The target is an archaeal ferredoxin.

Target sequence: MKKLKISHNDDTCISCGACVTICPEKWQFKEINGELKVINHDKDFIPIESDLSNKAVEAEKACPVNAIGTKIEEES

Starting binder sequence: SNPSEESEELRMVKRFFKRGIRELGEFVLEEKMKNASEAKRKKFELQINAMVEIHVKLIEEAESVERAIRIFIHFIRAMILFLANQ

The predicted pose of the binder on its target:
């Protein structure tokens, strides 16, 4: 069974919010230290709900700094 | 959203900022699409419209003028950084 995994590098993310619009189930804005920041980054590839796979791929394509990665892995 | 105690000042600020966000998005889209290929135009449209949509929503949900101002400033910063990364 193939599963989509995603990563999101918080070091390169500019918090533009495109991913929040595309996949609000995964990414939201939060105020941190007086600034709006996108949350729910993870530098490691982690699984995402299968019904969100298309949204996650779209968010990867929309990211202006390529901070989001996706890959498909077989369930072992 | 259902603002139950939204002041007249907050309503006016929200209207002004939402209009400004949409107009800036349209302007930037127009500039980036002048000589862009069809594939690049589709990508830029996705990116900018997605940025506009979430910031308009955040403005609509703001509970204070101060928060609305911070969201608007964040949108301007995000747009500048977006353009700098093109």
């Amino acid at each position: 069974m193939k599963k989509l995994k995603i990563s999101h590098n918080d070091d390169t993310c500019i918090s533009c919010g495109a991913c929040v619009t595309i996949c609000p189930e995964k990414w939201q804005f939060k105020e941190i230290n007086g600034e709006l920041k996108v949350i729910n980054h993870d530098k490691d590839f982690i699984p995402i709900e299968s019904d969100l796979s298309n949204k996650a791929v779209e968010a990867e394509k929309a990211c202006p700094v390529n901070a989001i990665g996706t890959k498909i892995e077989e369930e072992s | 959203s259902n603002p139950s105690e939204e002041s007249e000042e907050l309503r006016m600020v929200k209207r002004f900022f939402k209009r400004g966000i949409r107009e800036l998005g349209e302007f930037v889209l127009e500039e980036k699409m002048k000589n862009a290929s069809e594939a690049k135009r589709k990508k830029f449209e996705l990116q900018i419209n997605a940025m506009v949509e979430i910031h308009v929503k955040l403005i609509e949900e703001a509970e204070s003028v101060e928060r609305a101002i911070r969201i608007f400033i964040h949108f301007i910063r995000a747009m500048i950084l977006f353009l700098a990364n093109q």

All structures and effects described here come from comparing computed models of the complex, not from measurement.

## Variant 1

Problem: Do E8P, K43R and H74N together hurt the binder's predicted binding?

Solution: Yes, they hurt it, so the starting design remains the reference, the best design so far. Binder His74, on helix 3, hydrogen-bonds to the backbone of target Ser15 and Leu36 and rests against both residues and Phe29. Asn74 keeps the Ser15 bond and the Leu36 packing but gives up the rest. Binder Arg43 and Arg77 gain bonds to the backbone of target Lys61 and Ile14, respectively, which apparently do not compensate. Position 8 has no lasting contact either way.

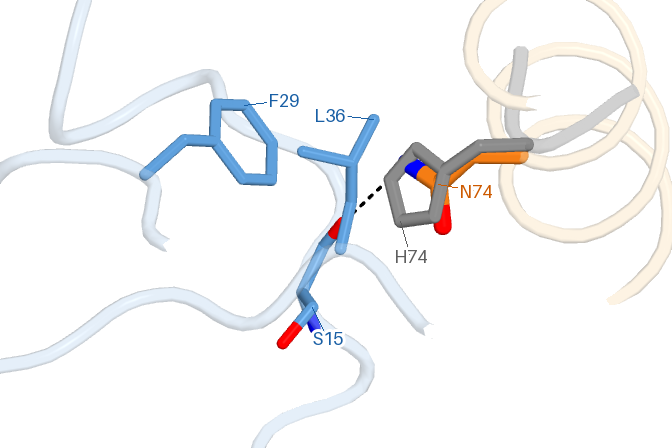
H74N beside target Ser15, Phe29 and Leu36, with the old side chain in gray, the new one in orange and target residues in blue. These views use one predicted model apiece and draw its polar contacts as dashes; the text counts only contacts that most of the models share.

## Variant 2

Problem: Classify the M51W, H55M, L81I variant as affinity-enhancing, affinity-reducing or neutral.

Solution: Strongly affinity-reducing in the prediction. In the reference, Met51 on helix 2 lies against target Cys16, His55 grazes Cys16 and Phe29, and Leu81 on helix 3 meets Ile14. The variant cannot be placed reliably on the target, so its contacts are unknown. Tryptophan may be too bulky beside Cys16, but its effect cannot be separated from the others.

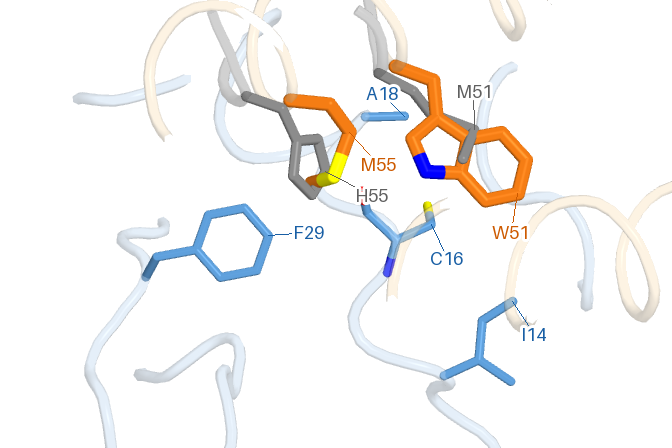
M51W and H55M with target Ile14, Cys16, Ala18 and Phe29.

## Variant 3

Problem: Does H74N alone impair binding to the target?

Solution: Yes, predicted binding is impaired. Binder Asn74 still touches target Leu36, but loses histidine's backbone hydrogen bonds and its packing against Ser15 and Phe29. Binder Arg77 again picks up a bond to the backbone of target Ile14. The likely explanation is that the histidine ring supplies hydrogen bonding and a flat packing surface together, which the smaller amide cannot match.

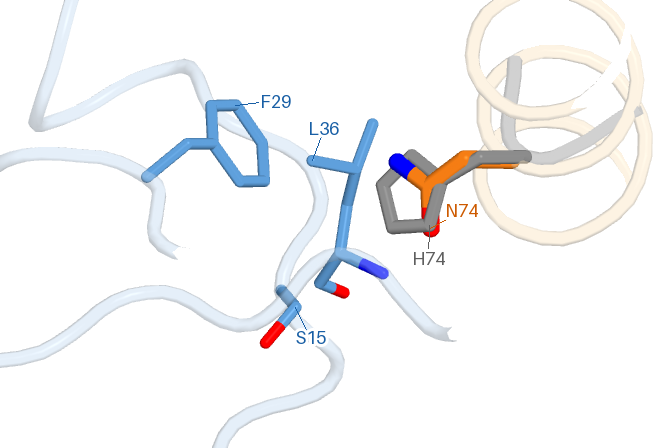
H74N with target Ser15, Phe29 and Leu36.

## Variant 4

Problem: Is the I71K variant going to bind the target worse?

Solution: Yes, it is predicted to bind far worse. Binder Ile71, on helix 3, only brushes target Leu36. Lys71 makes fuller contact with it, yet the salt bridge between binder Arg70 and target Glu31 disappears. A positive charge beside a leucine probably costs hydration, and it may also push the neighboring arginine away.

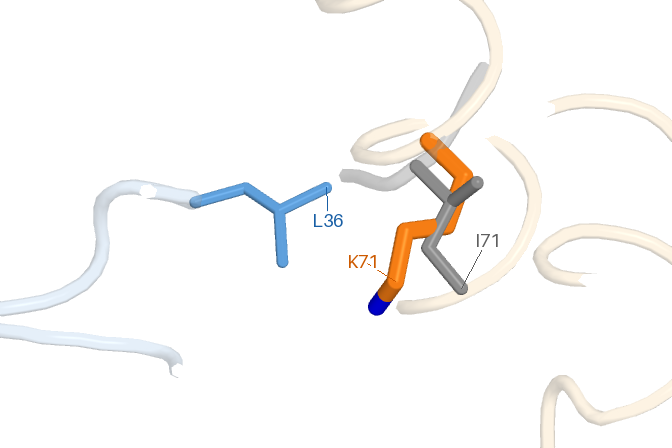
I71K next to target Leu36.

## Variant 5

Problem: Is the combination of A50S, V65E and N85L expected to be affinity-enhancing or affinity-reducing?

Solution: It is expected to be neither, and is not kept. On helix 2, Ser50 retains alanine's contacts with target Ala18 and Thr21, including a backbone hydrogen bond to Thr21, and adds Ile22. In the binder's terminal loop, Leu85 exchanges asparagine's packing against target Val65 for glancing contacts with Ile14, Pro64 and Val65. The binder's own residue 65 makes no stable contact before or after.

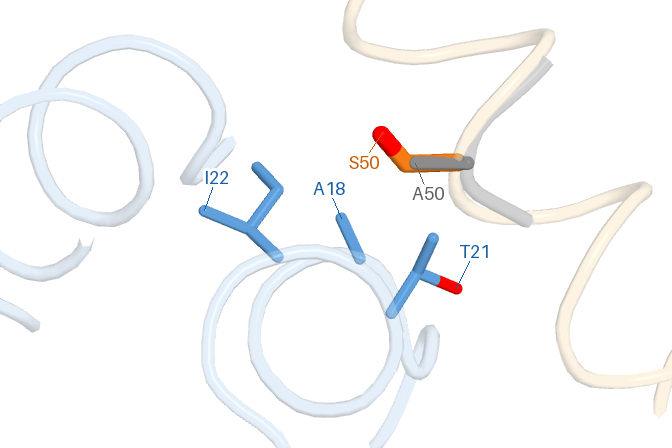
A50S among target Ala18, Thr21 and Ile22.

## Variant 6

Problem: Does binding survive L46D, H55F and R67K intact?

Solution: No, modelled binding weakens sharply, and no dependable arrangement of the complex emerges. In the reference, Leu46 on helix 2 sits against target Ile22, Glu58 and Ala62. Aspartate would replace that nonpolar surface with a negative charge near Glu58, a plausible penalty. Binder His55 and Arg67 make only light contacts, the former with target Cys16 and Phe29 and the latter with Glu31, but their mutations may also contribute.

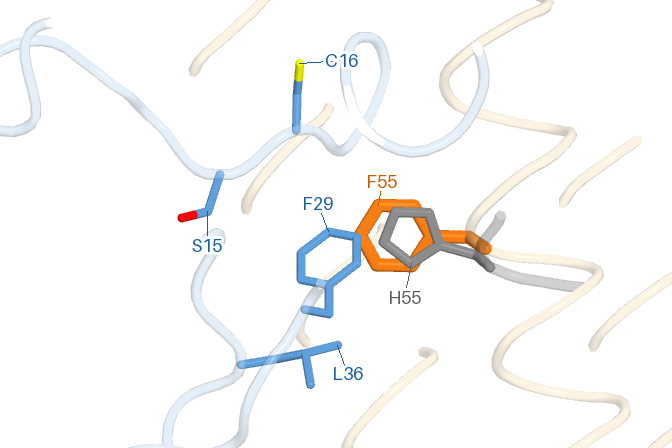
H55F with target Ser15, Cys16, Phe29 and Leu36.

## Variant 7

Problem: Do E53I, I73R and A84M together hurt binding?

Solution: No, they are predicted to help, and this variant becomes the reference. Binder residue 53, on helix 2, leans on target Thr21 as either glutamate or isoleucine. Isoleucine may suit the threonine methyl group better while removing a charge from the interface. Positions 73 and 84 on helix 3 have no persistent target contact in either form, although indirect effects cannot be excluded.

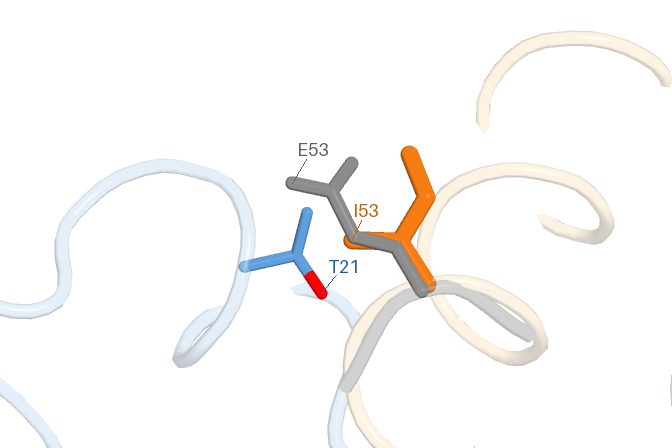
E53I next to target Thr21.

## Variant 8

Problem: Classify the M51Y, L58F, L81F variant as affinity-enhancing, affinity-reducing or neutral.

Solution: It is computed to be strongly affinity-reducing. Binder Met51, Leu58 and Leu81 meet target Cys16, Phe29 and Ile14, respectively. With all three made aromatic, the binder has no trustworthy placement. Large, rigid rings may overcrowd a surface that fits slimmer side chains, though no single mutation can be blamed.

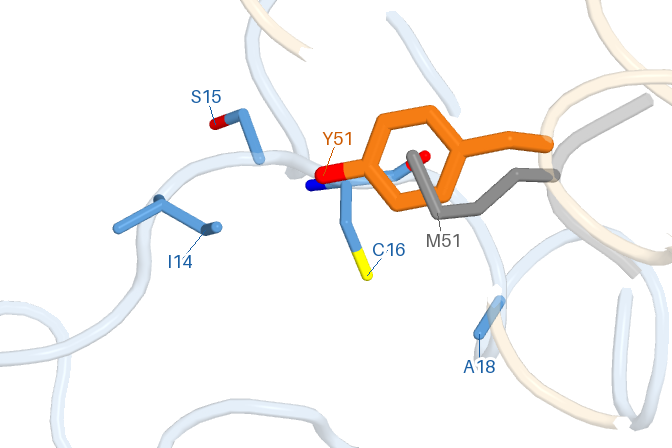
M51Y with target Ile14, Ser15, Cys16 and Ala18.

## Variant 9

Problem: Do L46Y, Q47R and M51L impair binding to the target?

Solution: Yes, predicted binding is severely impaired. Binder Leu46 rests against target Glu58, Lys61 and Ala62 in the current reference, whereas Tyr46 touches Ile22 and Ala62 and hydrogen-bonds to Glu58. Binder Arg47 stays against Ala62 but bonds to the backbone of Lys61 and Cys63, where Gln47 bonds to that of Ala62. Leu51 keeps methionine's contact with target Cys16. These contacts look reasonable and do not explain the loss.

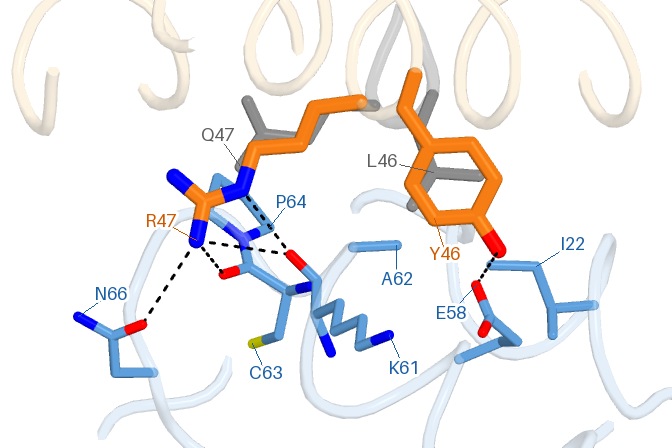
Q47R and L46Y with target residues including Ile22, Glu58, Lys61, Ala62 and Cys63.

## Variant 10

Problem: Is the A50L variant going to bind the target worse?

Solution: No, it is predicted to bind better, and it becomes the reference. Binder Leu50 has the same partners as alanine, target Ala18, Thr21 and Ile22, and preserves the backbone hydrogen bond to Thr21. The larger aliphatic side chain probably covers this mostly nonpolar helical patch more fully. Elsewhere, binder Arg70 gains packing with target Glu31, while binder Leu46 and Ala78 lose theirs with Ala62 and Cys16, respectively.

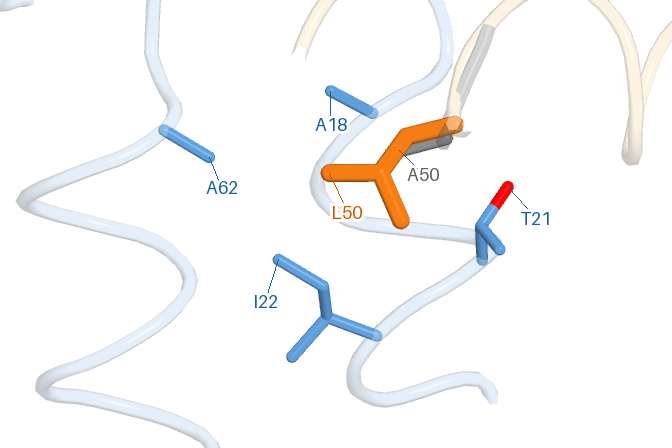
A50L among target Ala18, Thr21, Ile22 and Ala62.

## Variant 11

Problem: Is the combination of Q47I, I54K and R77E expected to enhance or reduce affinity?

Solution: It is expected to reduce it greatly, leaving the bound structure uncertain. Binder Ile54, on helix 2, covers target Gly17, Val20 and Phe29, where lysine would probably bury an unpaired charge. Binder Gln47 touches target Ala62 and Pro64 and bonds to the Ala62 backbone, a bond that an isoleucine side chain cannot form. R77E reverses a charge that skims target Ile14. Any of these could contribute.

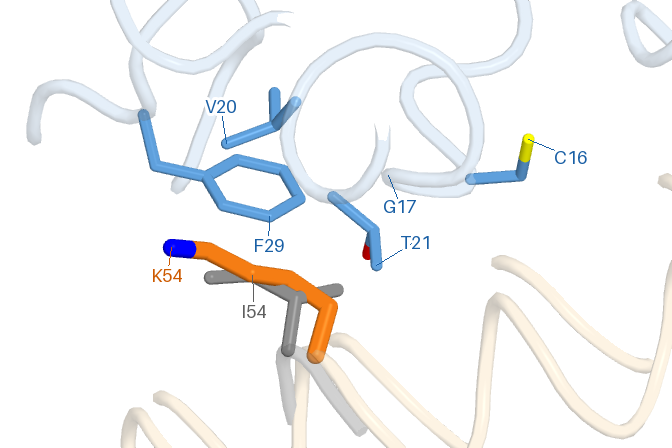
I54K with target Cys16, Gly17, Val20, Thr21 and Phe29.

## Variant 12

Problem: Does binding survive K43W, L50H and N85W intact?

Solution: No, it weakens greatly in the model, which finds no convincing way to seat the binder. Histidine would bring a polar ring to target Ala18, Thr21 and Ile22, where binder Leu50 fits. The tryptophans replace Lys43, which lightly touches target Lys61, and Asn85, which now bonds to the backbone of target Pro64. Both polarity and bulk are possible causes.

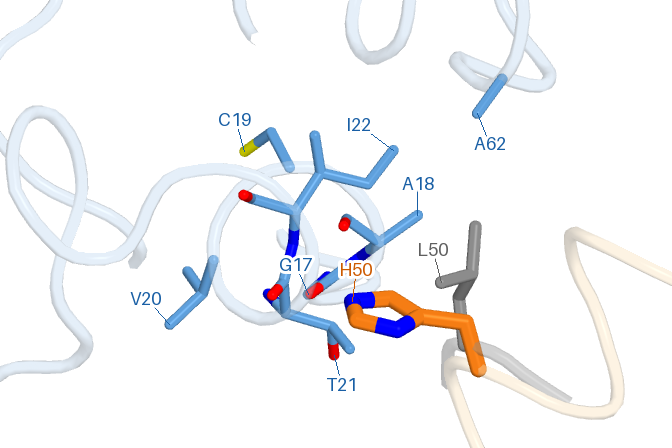
L50H, with the variant laid onto the earlier design's pose, near target residues including Ala18, Thr21, Ile22 and Ala62.

## Variant 13

Problem: Do K43Q, L50F and I54T together hurt binding?

Solution: Yes, they badly hurt predicted binding, and the new contacts cannot be determined. Phenylalanine is nonpolar like binder Leu50, but may be too broad for the patch at target Ala18, Thr21 and Ile22. Threonine would introduce a hydroxyl where binder Ile54 meets target Gly17, Val20 and Phe29. Binder Lys43 has only a marginal contact with target Lys61 to lose, but none of these mutations is tested alone.

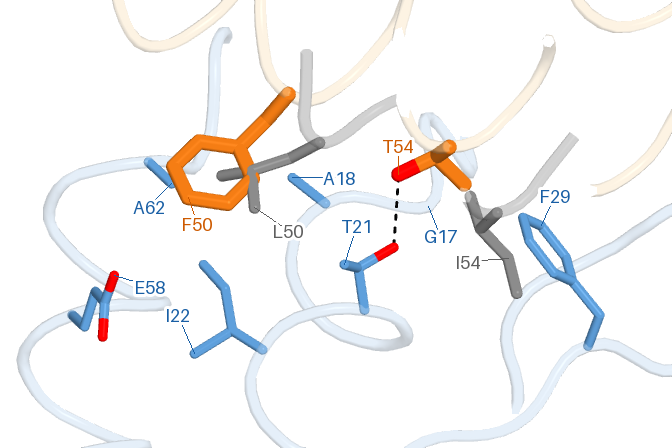
L50F and I54T with target residues including Gly17, Ala18, Thr21, Ile22 and Phe29.

## Variant 14

Problem: Classify the I54W, L58Y, R77I variant as affinity-enhancing, affinity-reducing or neutral.

Solution: Strongly affinity-reducing by prediction, with no reliable bound geometry. Binder Ile54 and Leu58 sit a helical turn apart and share target Phe29, and Ile54 also lies over Gly17 and Val20. Large aromatics here could hold helix 2 away from the target. R77I alters only a faint contact with target Ile14, and its share is unknown.

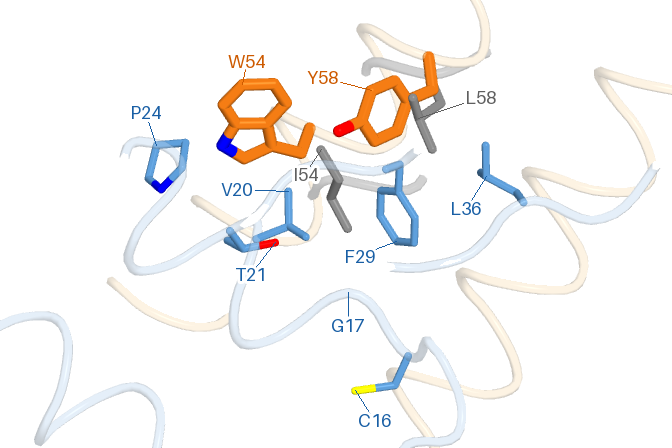
I54W and L58Y with target residues including Gly17, Val20, Phe29 and Leu36.

## Variant 15

Problem: Do I53L, I54M and I71V impair binding to the target?

Solution: Yes, computed binding is impaired. Binder Leu53 no longer holds isoleucine's contact with target Thr21. Met54 still covers target Gly17, Val20 and Phe29, and Val71 still meets target Leu36, as Ile71 does in this reference. The lost Thr21 contact is the most visible suspect, suggesting that shape matters even among similar nonpolar residues, but the other mutations may also subtly worsen the fit.

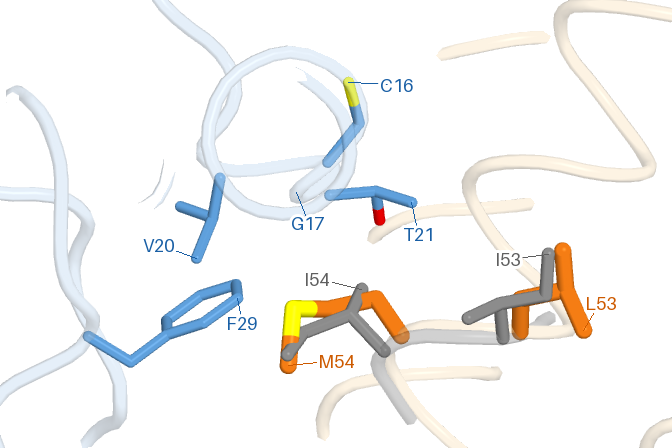
I54M and I53L with target Cys16, Gly17, Val20, Thr21 and Phe29.

## Variant 16

Problem: Is the I54A, A78I, N85L variant going to bind the target worse?

Solution: No, better according to the prediction, and it becomes the reference. Binder Ala54 keeps target Gly17, gives up Val20 and Phe29, and gains a backbone hydrogen bond to Thr21. On helix 3, Ile78 settles against target Ile14 and Cys16, which alanine scarcely reaches. Leu85 trades asparagine's bond to the target Pro64 backbone for packing against Pro64 and Val65, while binder His74 loses its packing with Phe29. Less bulk on helix 2 and more on helix 3 may seat the binder better, but the credit belongs to the set.

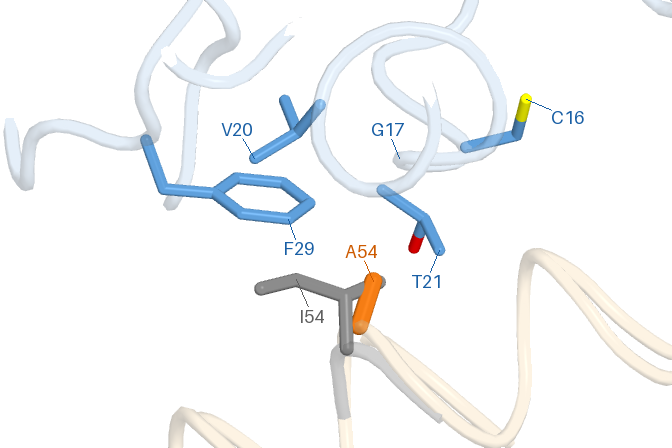
I54A with target Cys16, Gly17, Val20, Thr21 and Phe29.

## Variant 17

Problem: Is the combination of Q47H, A54Y and H55F expected to enhance or reduce affinity?

Solution: It is expected to reduce it sharply, and the binder's placement becomes unclear. Binder Ala54 lies directly against target Gly17, probably leaving little room for tyrosine. His47 may fail to reproduce glutamine's bond to the backbone of target Ala62, and Phe55 changes a slight contact with target Cys16 and Phe29. Their separate effects are unresolved.

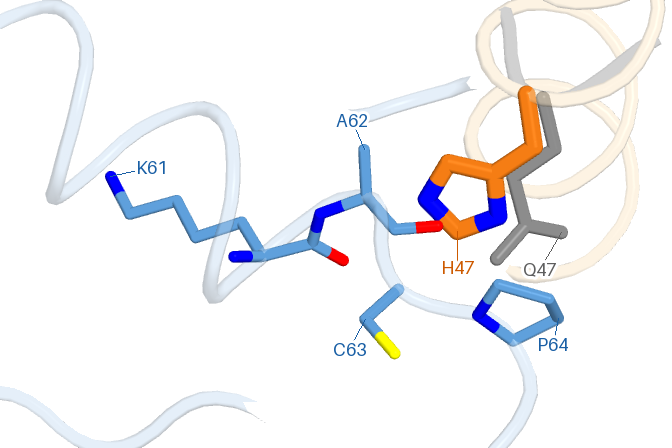
Q47H, with the variant laid onto the earlier design's pose, beside target Lys61, Ala62, Cys63 and Pro64.

## The best design

Variant 16 is the best overall. It carries A50L, E53I, I54A, I73R, A78I, A84M and N85L, has a confidently modelled interface, and is predicted to bind far better than the starting design.

Final binder sequence: SNPSEESEELRMVKRFFKRGIRELGEFVLEEKMKNASEAKRKKFELQINLMVIAHVKLIEEAESVERAIRIFRHFIRIMILFLMLQ

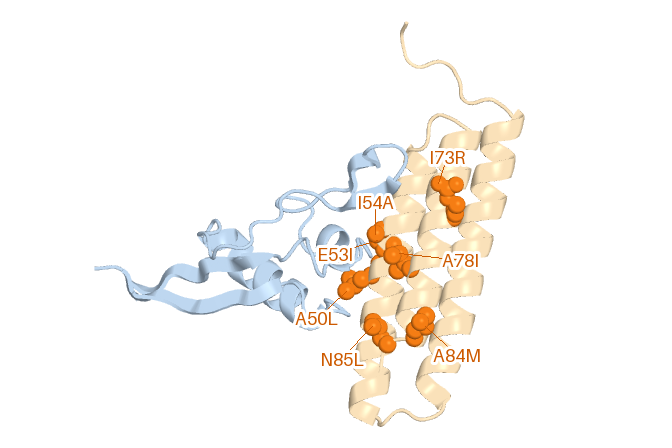
The whole final complex, with the target in pale blue, the binder in pale orange and side chains that differ from the start as orange spheres.

## What this target wants

The predictions favor a closely fitted, mostly aliphatic binding face. On binder helix 2, they favor leucine at 50 against target Ala18, Thr21 and Ile22, the one gain traced to a single mutation. The best design also places Met51 on target Cys16, Ile53 on Thr21, a small Ala54 over Gly17, and Leu58 on Phe29 and Leu36.

Along helix 3 and the terminal loop, they favor nonpolar cover for target Leu36 from Ile71, for Ile14 and Cys16 from Ile78, for Ile14 from Leu81, and for the Pro64 and Val65 loop from Phe82 and Leu85. Ala54, Ile78 and Leu85 are supported only as a group.

The favored polar contacts come from binder His74 and Gln47, which bond to the backbone of target Ser15 and Ala62, respectively, and from Arg67 and Arg70, which form salt bridges with target Glu31.

The predictions argue most directly against lysine at binder position 71 and asparagine at 74, each harmful alone. With less certainty, because the mutations come in combinations, they also disfavor aromatic rings at 50, 51, 54 and 58, polar or charged side chains at 54, and replacing Leu46, Gln47 or His55.